Scientist: The target is methylated-DNA--[protein]-cysteine S-methyltransferase from Alphaproteobacteria: MSGKSFNESVYEIVAKIPSGRVATFGQIARMIGRPKMARFVGYASNNQKSWYLPWHRVVFKDGSICSQQFFDQAYKALKAEGVKFTRDKRVKLPDFQWQPESESMPADIRDWPLKF

The starting design is an 87-residue minibinder: SEIERAKSKAEEVIEVIEELIRRKKGSDRKMLEKLLRKVEAYRRERNVKKLRKKRGKTIFLLRLAGTVFEDPEEKREMRRAIEFLIQ

This is the structural model for those sequences.
Amino acid sequence: MSGKSFNESVYEIVAKIPSGRVATFGQIARMIGRPKMARFVGYASNNQKSWYLPWHRVVFKDGSICSQQFFDQAYKALKAEGVKFTRDKRVKLPDFQWQPESESMPADIRDWPLKF
Amino acid sequence: SEIERAKSKAEEVIEVIEELIRRKKGSDRKMLEKLLRKVEAYRRERNVKKLRKKRGKTIFLLRLAGTVFEDPEEKREMRRAIEFLIQ
Repeated sequence: MSGKSFNESVYEIVAKIPSGRVATFGQIARMIGRPKMARFVGYASNNQKSWYLPWHRVVFKDGSICSQQFFDQAYKALKAEGVKFTRDKRVKLPDFQWQPESESMPADIRDWPLKF
Repeated sequence: SEIERAKSKAEEVIEVIEELIRRKKGSDRKMLEKLLRKVEAYRRERNVKKLRKKRGKTIFLLRLAGTVFEDPEEKREMRRAIEFLIQ
């Protein structure tokens, strides 16, 4: 067992979500080994230490974009990354949900704010 | 102080955004106008904890705008704006 906090584990997973893919809160919680803690994955997004992460790639289990305040920006960014949506503006999860065991690891994320 | 440095950096970012607004129309312009209001709120913030949170949200939103804009020059302008806030 590392000394890693729950939030740090969340940050590591979110950092790895590739452009053009999304993950759900429940998926991230399961990947950490804490399947009952999906709500707390959402709380981690409010921590100022996570500002460099691609949170727009994290969605609800029905594919809904989770940020109502920044919905249009997140929607447009995901579309620019190649993500497809239903008519109701939910991500088409069967085609776009991240499958980390079958996908390449992302490049260095430390430059994420400047990579676009 | 951190607040005064943030105000100066925010003013640089505002200039970048205002120039882009003059060149944009429709939904891209509205996205930039919303972003401008966020940078203005960051510029005005006097509480250090809230300032740091707003800085992170501002960088995040600038990154999303850079993803949306396809023009390489506009992407460079967004990177420049982000660099003011990171340093």

How does it sit on the target?

Colleague: All structures and binding outcomes here are computed, with none measured by experiment. Binder helix 3 runs through the middle of the site, with I59, F60 and R63 against a surface formed by target W51, W55, W112 and P113, and L64, T67 and V68 around target A77. On one side, helix 2 meets target Q69, F70 and Q73, and its D28 forms a salt bridge with target K76. On the other, helix 4 covers the target's tail, P113 to F116.

Scientist: Let's call the best design at each point the baseline. What does F60→N do in helix 3?

Colleague: It gives a poorer predicted binder. Binder F60 rests against target W55 and W112, while the asparagine candidate cannot be placed reliably. A small polar amide probably cannot replace a ring against two tryptophans.

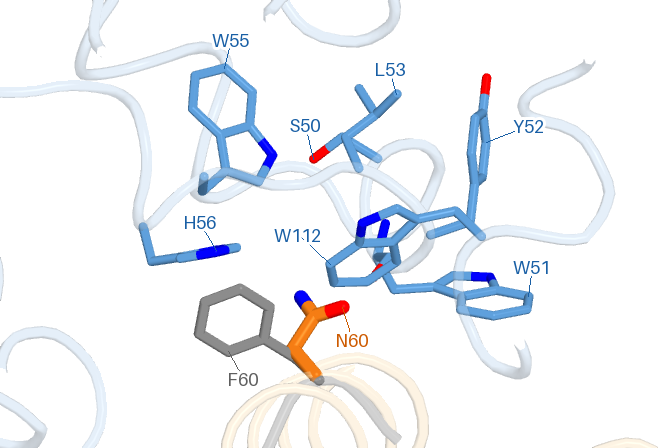
F60→N laid onto the earlier pose near target W55, H56 and W112, with the old side chain gray, the new one orange and target residues blue. These views use one predicted model apiece and draw its polar contacts as dashes; the discussion ignores those that don't recur across predictions.

Scientist: What about R79→Y in helix 4?

Colleague: That is expected to reduce affinity. Binder R79 lies along target F116 and hydrogen-bonds to the backbone of L114 and F116. With tyrosine the pose is uncertain, perhaps because one hydroxyl cannot reproduce arginine's several donors.

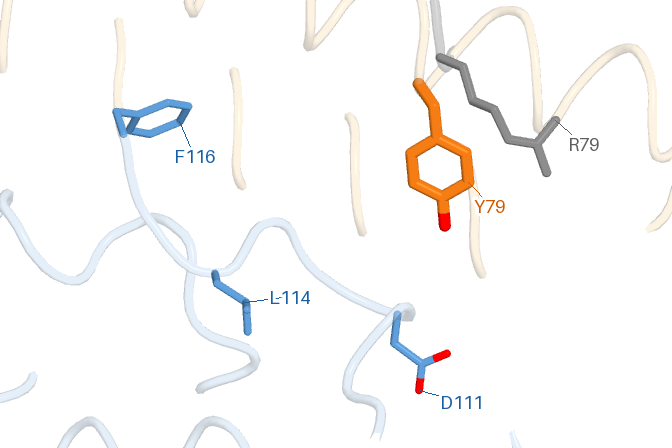
R79→Y beside target D111, L114 and F116.

Scientist: And I59→Y in helix 3?

Colleague: The candidate is a poorer predicted binder. Binder I59 fits against target W51 and P113, and no dependable complex emerges with tyrosine. The longer ring may be too bulky there.

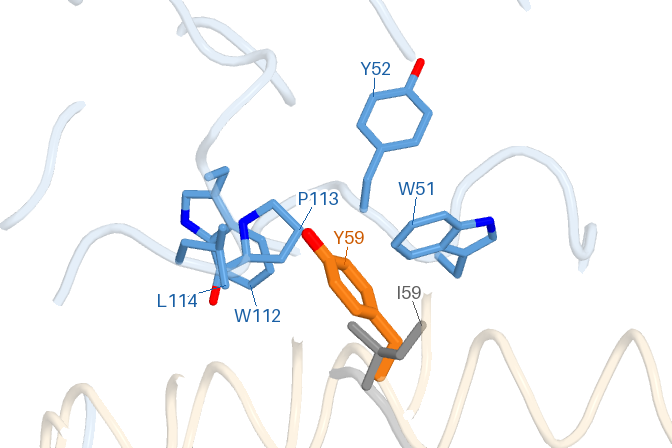
I59→Y overlaid on the earlier pose, with target W51, Y52 and P113.

Scientist: How does E83→D in helix 4 fare?

Colleague: Predicted affinity is about unchanged, so the starting design remains the baseline. Binder E83 reaches target L114, whereas the shorter aspartate has no lasting partner. Binder L64 meanwhile gains contact with target W112. The touch from position 83 seems to matter little.

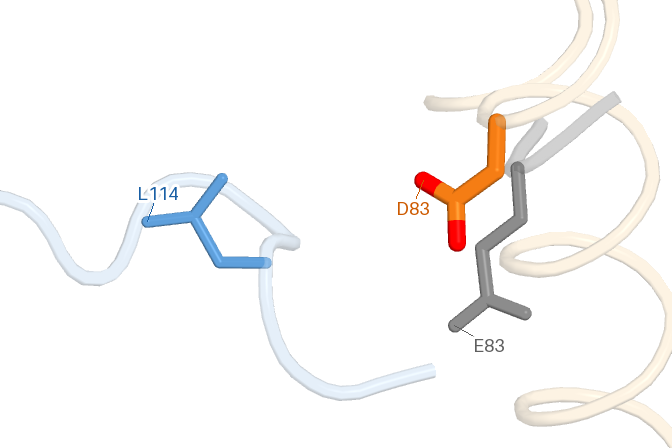
E83→D next to target L114.

Scientist: What happens with V68→Y in helix 3?

Colleague: It is expected to reduce affinity. Binder V68 nestles against K76 and A77 on a target helix, but the tyrosine candidate has no trustworthy placement. Closely packed helices may leave too little room for a ring.

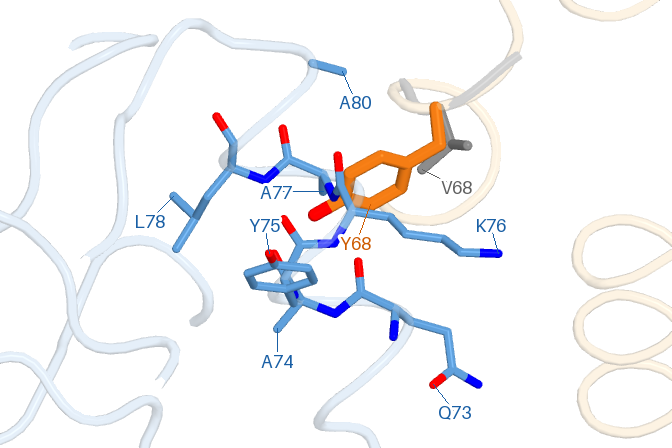
V68→Y superimposed on the earlier pose, near target K76, A77 and A80.

Scientist: And F60→Y in helix 3?

Colleague: This is a better predicted binder and becomes the baseline. The ring still meets target W55 and W112, and it adds a hydrogen bond to the backbone of target H56, although binder S27 loses its backbone hydrogen bond to target K76. Taken with the asparagine result, this suggests that a polar group helps here when an aromatic ring carries it.

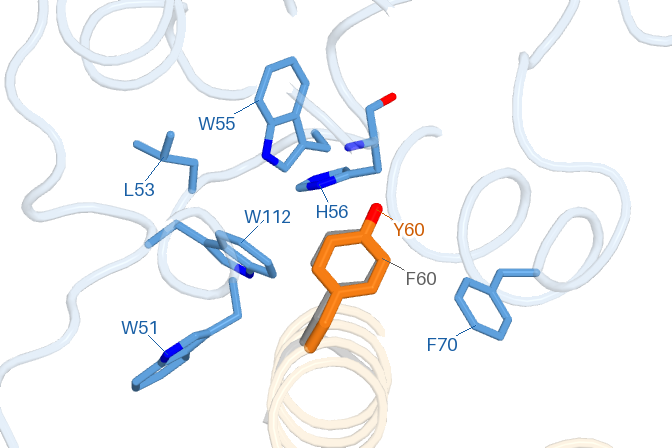
F60→Y among target W55, H56 and W112.

Scientist: With Y60 in place, what does K53→H in helix 3 do?

Colleague: Expected affinity stays much the same, and the edit is not kept. Binder K53 only grazes target Q48, and histidine only grazes target N46. Neither makes a substantial contact, which fits the outcome.

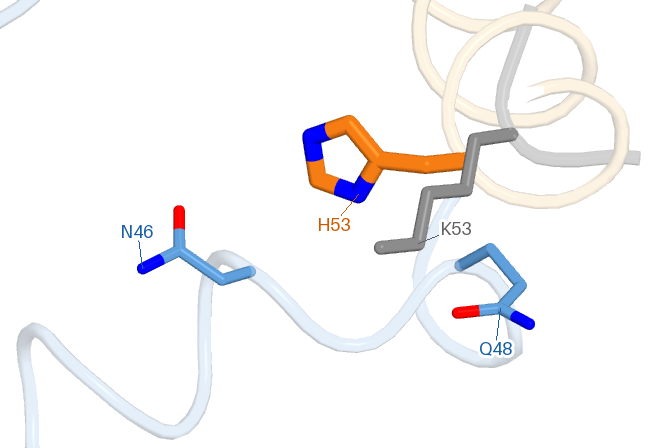
K53→H near target N46 and Q48.

Scientist: What about E83→M in helix 4?

Colleague: It is neither a better nor a poorer predicted binder, so glutamate stays. In this baseline binder E83 has no persistent contact, while methionine leans on target L114. As with aspartate, that contact appears to count for little.

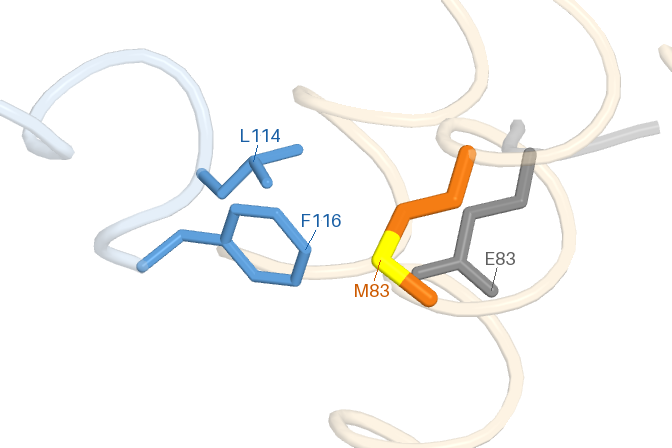
E83→M beside target L114 and F116.

Scientist: How about reversing a charge in helix 2, with K38→E?

Colleague: That is expected to enhance affinity, and E38 joins the baseline. Binder K38 lies against target F70, whereas glutamate just brushes target Q69, so the contacts do not explain the gain. One possibility is a more favorable charge balance on this lysine-rich helix.

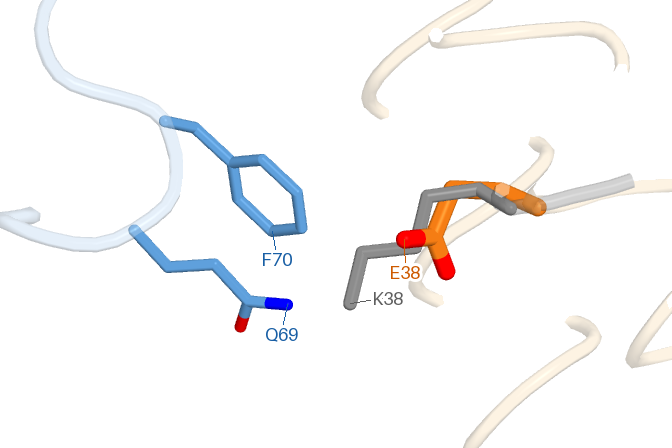
K38→E with target Q69 and F70.

Scientist: And M78→L in helix 4?

Colleague: Leucine makes a better predicted binder and is carried forward. Both side chains touch target F116, and binder L61 gains contact with target Q73. Branched and less flexible than methionine, leucine may offer the ring a firmer hydrophobic surface.

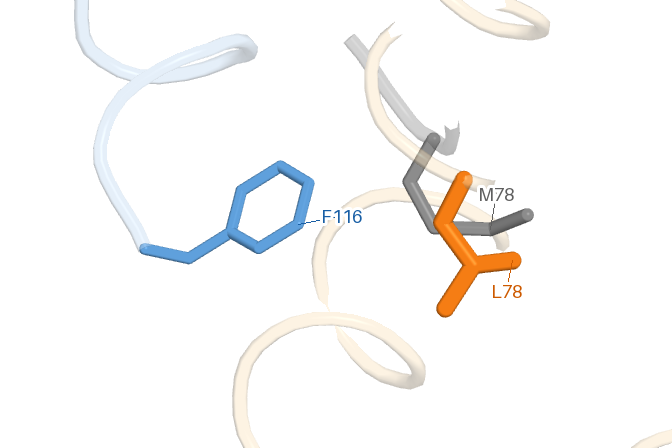
M78→L beside target F116.

Scientist: What does S27→M do in helix 2?

Colleague: It is expected to reduce affinity. Binder S27 hydrogen-bonds to target K76, which methionine hardly contacts, and binder Y60 loses a contact with target F70. The lysine's charged tip probably prefers a hydroxyl to a greasy side chain.

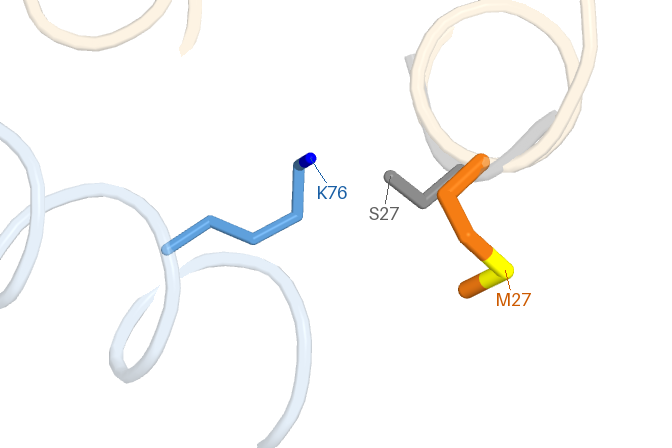
S27→M next to target K76.

Scientist: And K57→F in helix 3?

Colleague: The result is a poorer predicted binder. Binder K57 spans target W51 and F70, but phenylalanine meets only F70. Binder Y60 trades target F70 for W55 and W112, and binder M31 loses target K76. Lysine's long, flexible chain may bridge the two aromatics more easily than a rigid ring.

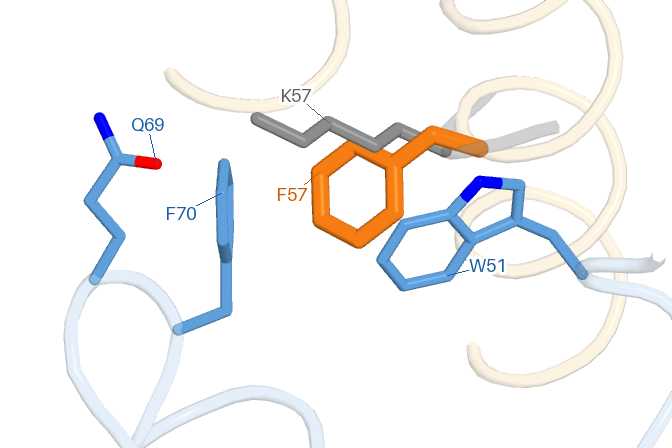
K57→F with target W51, Q69 and F70.

Scientist: What about K53→N in helix 3?

Colleague: This edit is expected to enhance affinity, so the baseline takes it on. Binder K53 only skims target N46, Q48 and W51, whereas asparagine sits against Q48 and hydrogen-bonds to W51. Elsewhere, binder Y60 gains target W112 and binder R79 loses target L114. The short amide seems to have a bonding geometry that lysine and histidine lack.

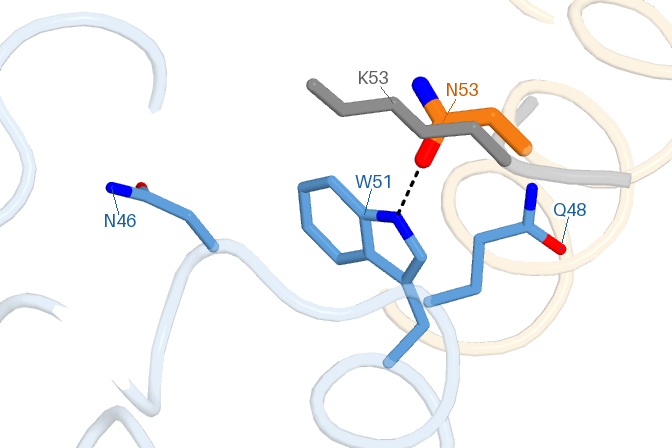
K53→N near target N46, Q48 and W51.

Scientist: How does R79→D in helix 4 compare with that baseline?

Colleague: It is a poorer predicted binder. Binder R79 lies along target F116 and bonds to its backbone, while aspartate holds no stable contact. Helix 3 contacts also reshuffle, and binder N53 loses its bond to target W51. Aspartate is short and has no side-chain donor, so, like tyrosine, it probably cannot hold the tail as arginine does.

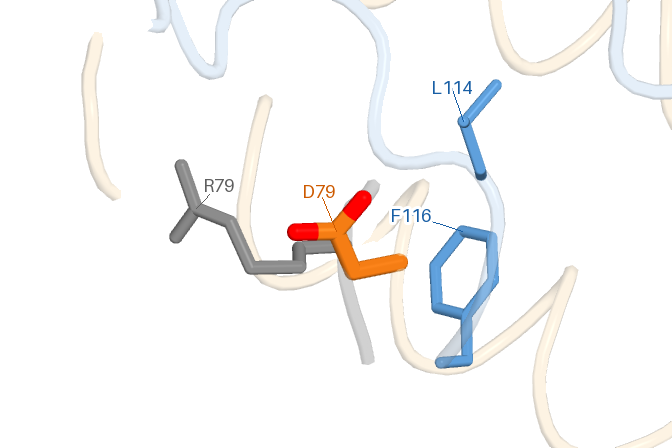
R79→D beside target L114 and F116.

Scientist: And V68→E in helix 3?

Colleague: That candidate is a far poorer predicted binder. Valine's fit against target K76 and A77 gives way to an uncertain pose. A nearby lysine might seem to invite glutamate, but burying a charge against A77 is probably costly. Together with tyrosine, this points to a small nonpolar site.

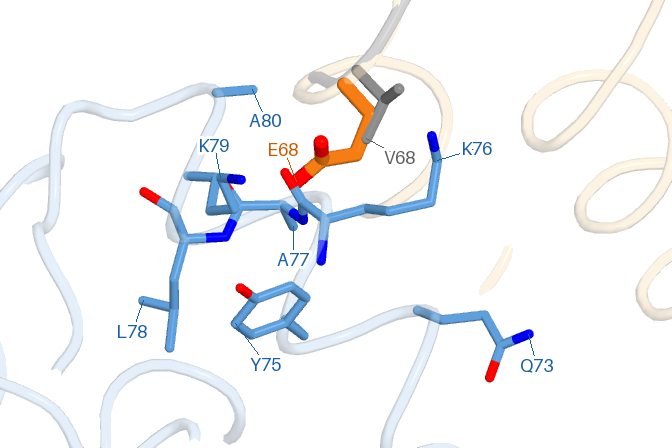
V68→E laid onto the earlier pose, with target K76, A77 and A80.

Scientist: What happens with L64→Q in the same helix?

Colleague: It is expected to reduce affinity greatly. Binder L64 sits among target H56, Q73, A77 and W112, at the heart of the interface, and no reliable arrangement is found with glutamine. Its amide would likely shed water there without finding hydrogen-bond partners.

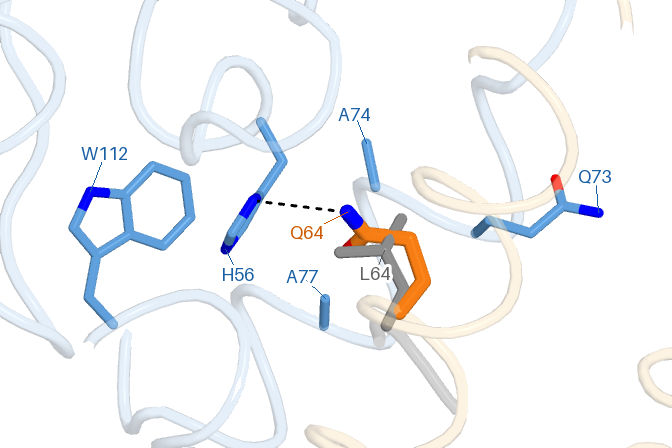
L64→Q among target H56, Q73, A77 and W112.

Scientist: And D28→A in helix 2?

Colleague: Alanine gives a much poorer predicted binder. The salt bridge to target K76 disappears, and binder S27 and M31 lose that lysine too. Farther off, binder I59 loses target Y52 and binder R79 regains target L114. The aspartate may hold K76 where its neighbors can engage it.

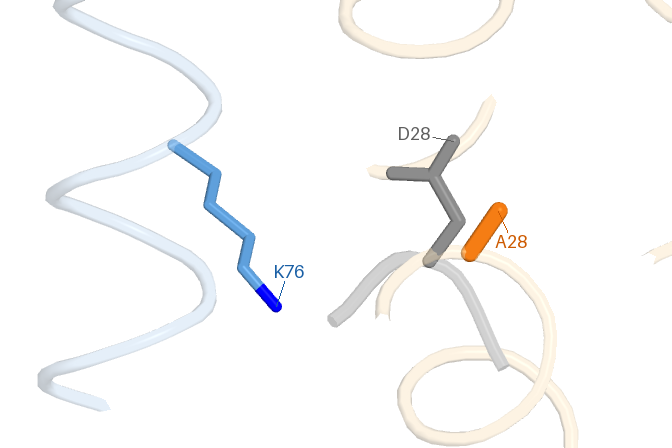
D28→A next to target K76.

Scientist: What does R63→L do in helix 3?

Colleague: The edit is expected to reduce affinity. Binder R63 sits near the like charge of target R57, but hydrogen-bonds to the backbone of target W112 and K115. Leucine touches target Y52, W112, P113 and L114, giving up those bonds and the contact with F116. Binder N53 also loses its bond to target W51. These losses apparently outweigh any relief from repulsion.

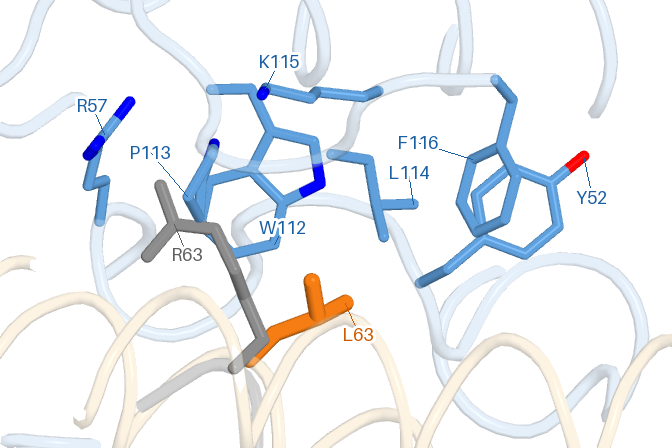
R63→L with target R57, W112, P113 and K115.

Scientist: And G66→S in helix 3?

Colleague: It yields a poorer predicted binder. Binder G66 lightly brushes target F116, and serine finds no consistent partner. Binder R63 gains a bond to the backbone of target Y52, but N53 loses its bond to target W51, and I59 loses target Y52 and P113. Even a small side chain may shift the helix, though the local contacts do not establish why.

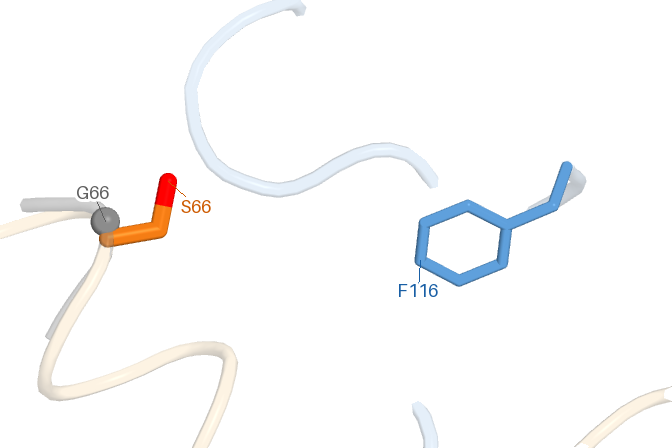
G66→S near target F116.

Scientist: Which design comes out best overall?

Colleague: The one carrying K38→E, K53→N, F60→Y and M78→L, a far better predicted binder than the start, with a confidently modelled interface. Its sequence is: SEIERAKSKAEEVIEVIEELIRRKKGSDRKMLEKLLREVEAYRRERNVKKLRNKRGKTIYLLRLAGTVFEDPEEKRELRRAIEFLIQ

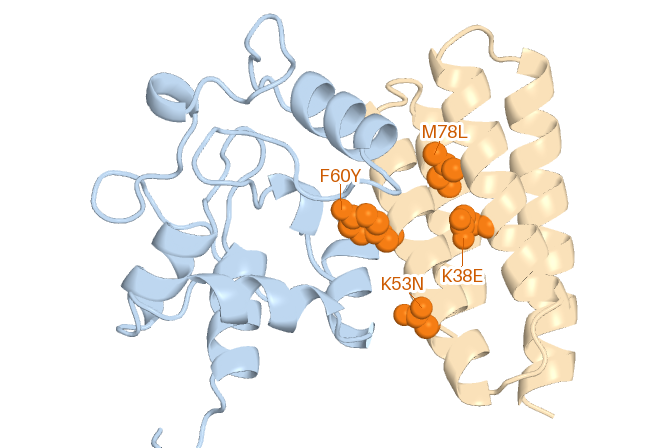
The whole final complex, with the target pale blue, the binder pale orange and side chains that differ from the start as orange spheres.

Scientist: So what does this target want from a binder?

Colleague: The predictions favor a closely fitted, largely nonpolar center on helix 3. That means leucine at binder position 64, compact hydrophobic residues at 59 and 68, glycine at 66, and tyrosine at 60, whose ring meets the target's aromatics while its hydroxyl reaches the H56 backbone.

Around that center, they favor specific polar partners: binder D28 and S27 for target K76, N53 for target W51, and arginines at 63 and 79 for the backbone of the target's tail. Leucine at 78 suits target F116, and lysine at 57 suits target W51. Glutamate is preferred to lysine at 38 for unclear reasons, while 83 tolerates both aspartate and methionine.

They argue against bulky rings at 57, 59, 68 or 79, an amide at 60 or 64, a negative charge at 68 or 79, and replacing the polar side chains at 27, 28 or 63 with nonpolar ones. The largest predicted penalties come from putting glutamine at 64 or glutamate at 68, or from removing the salt bridge to target K76.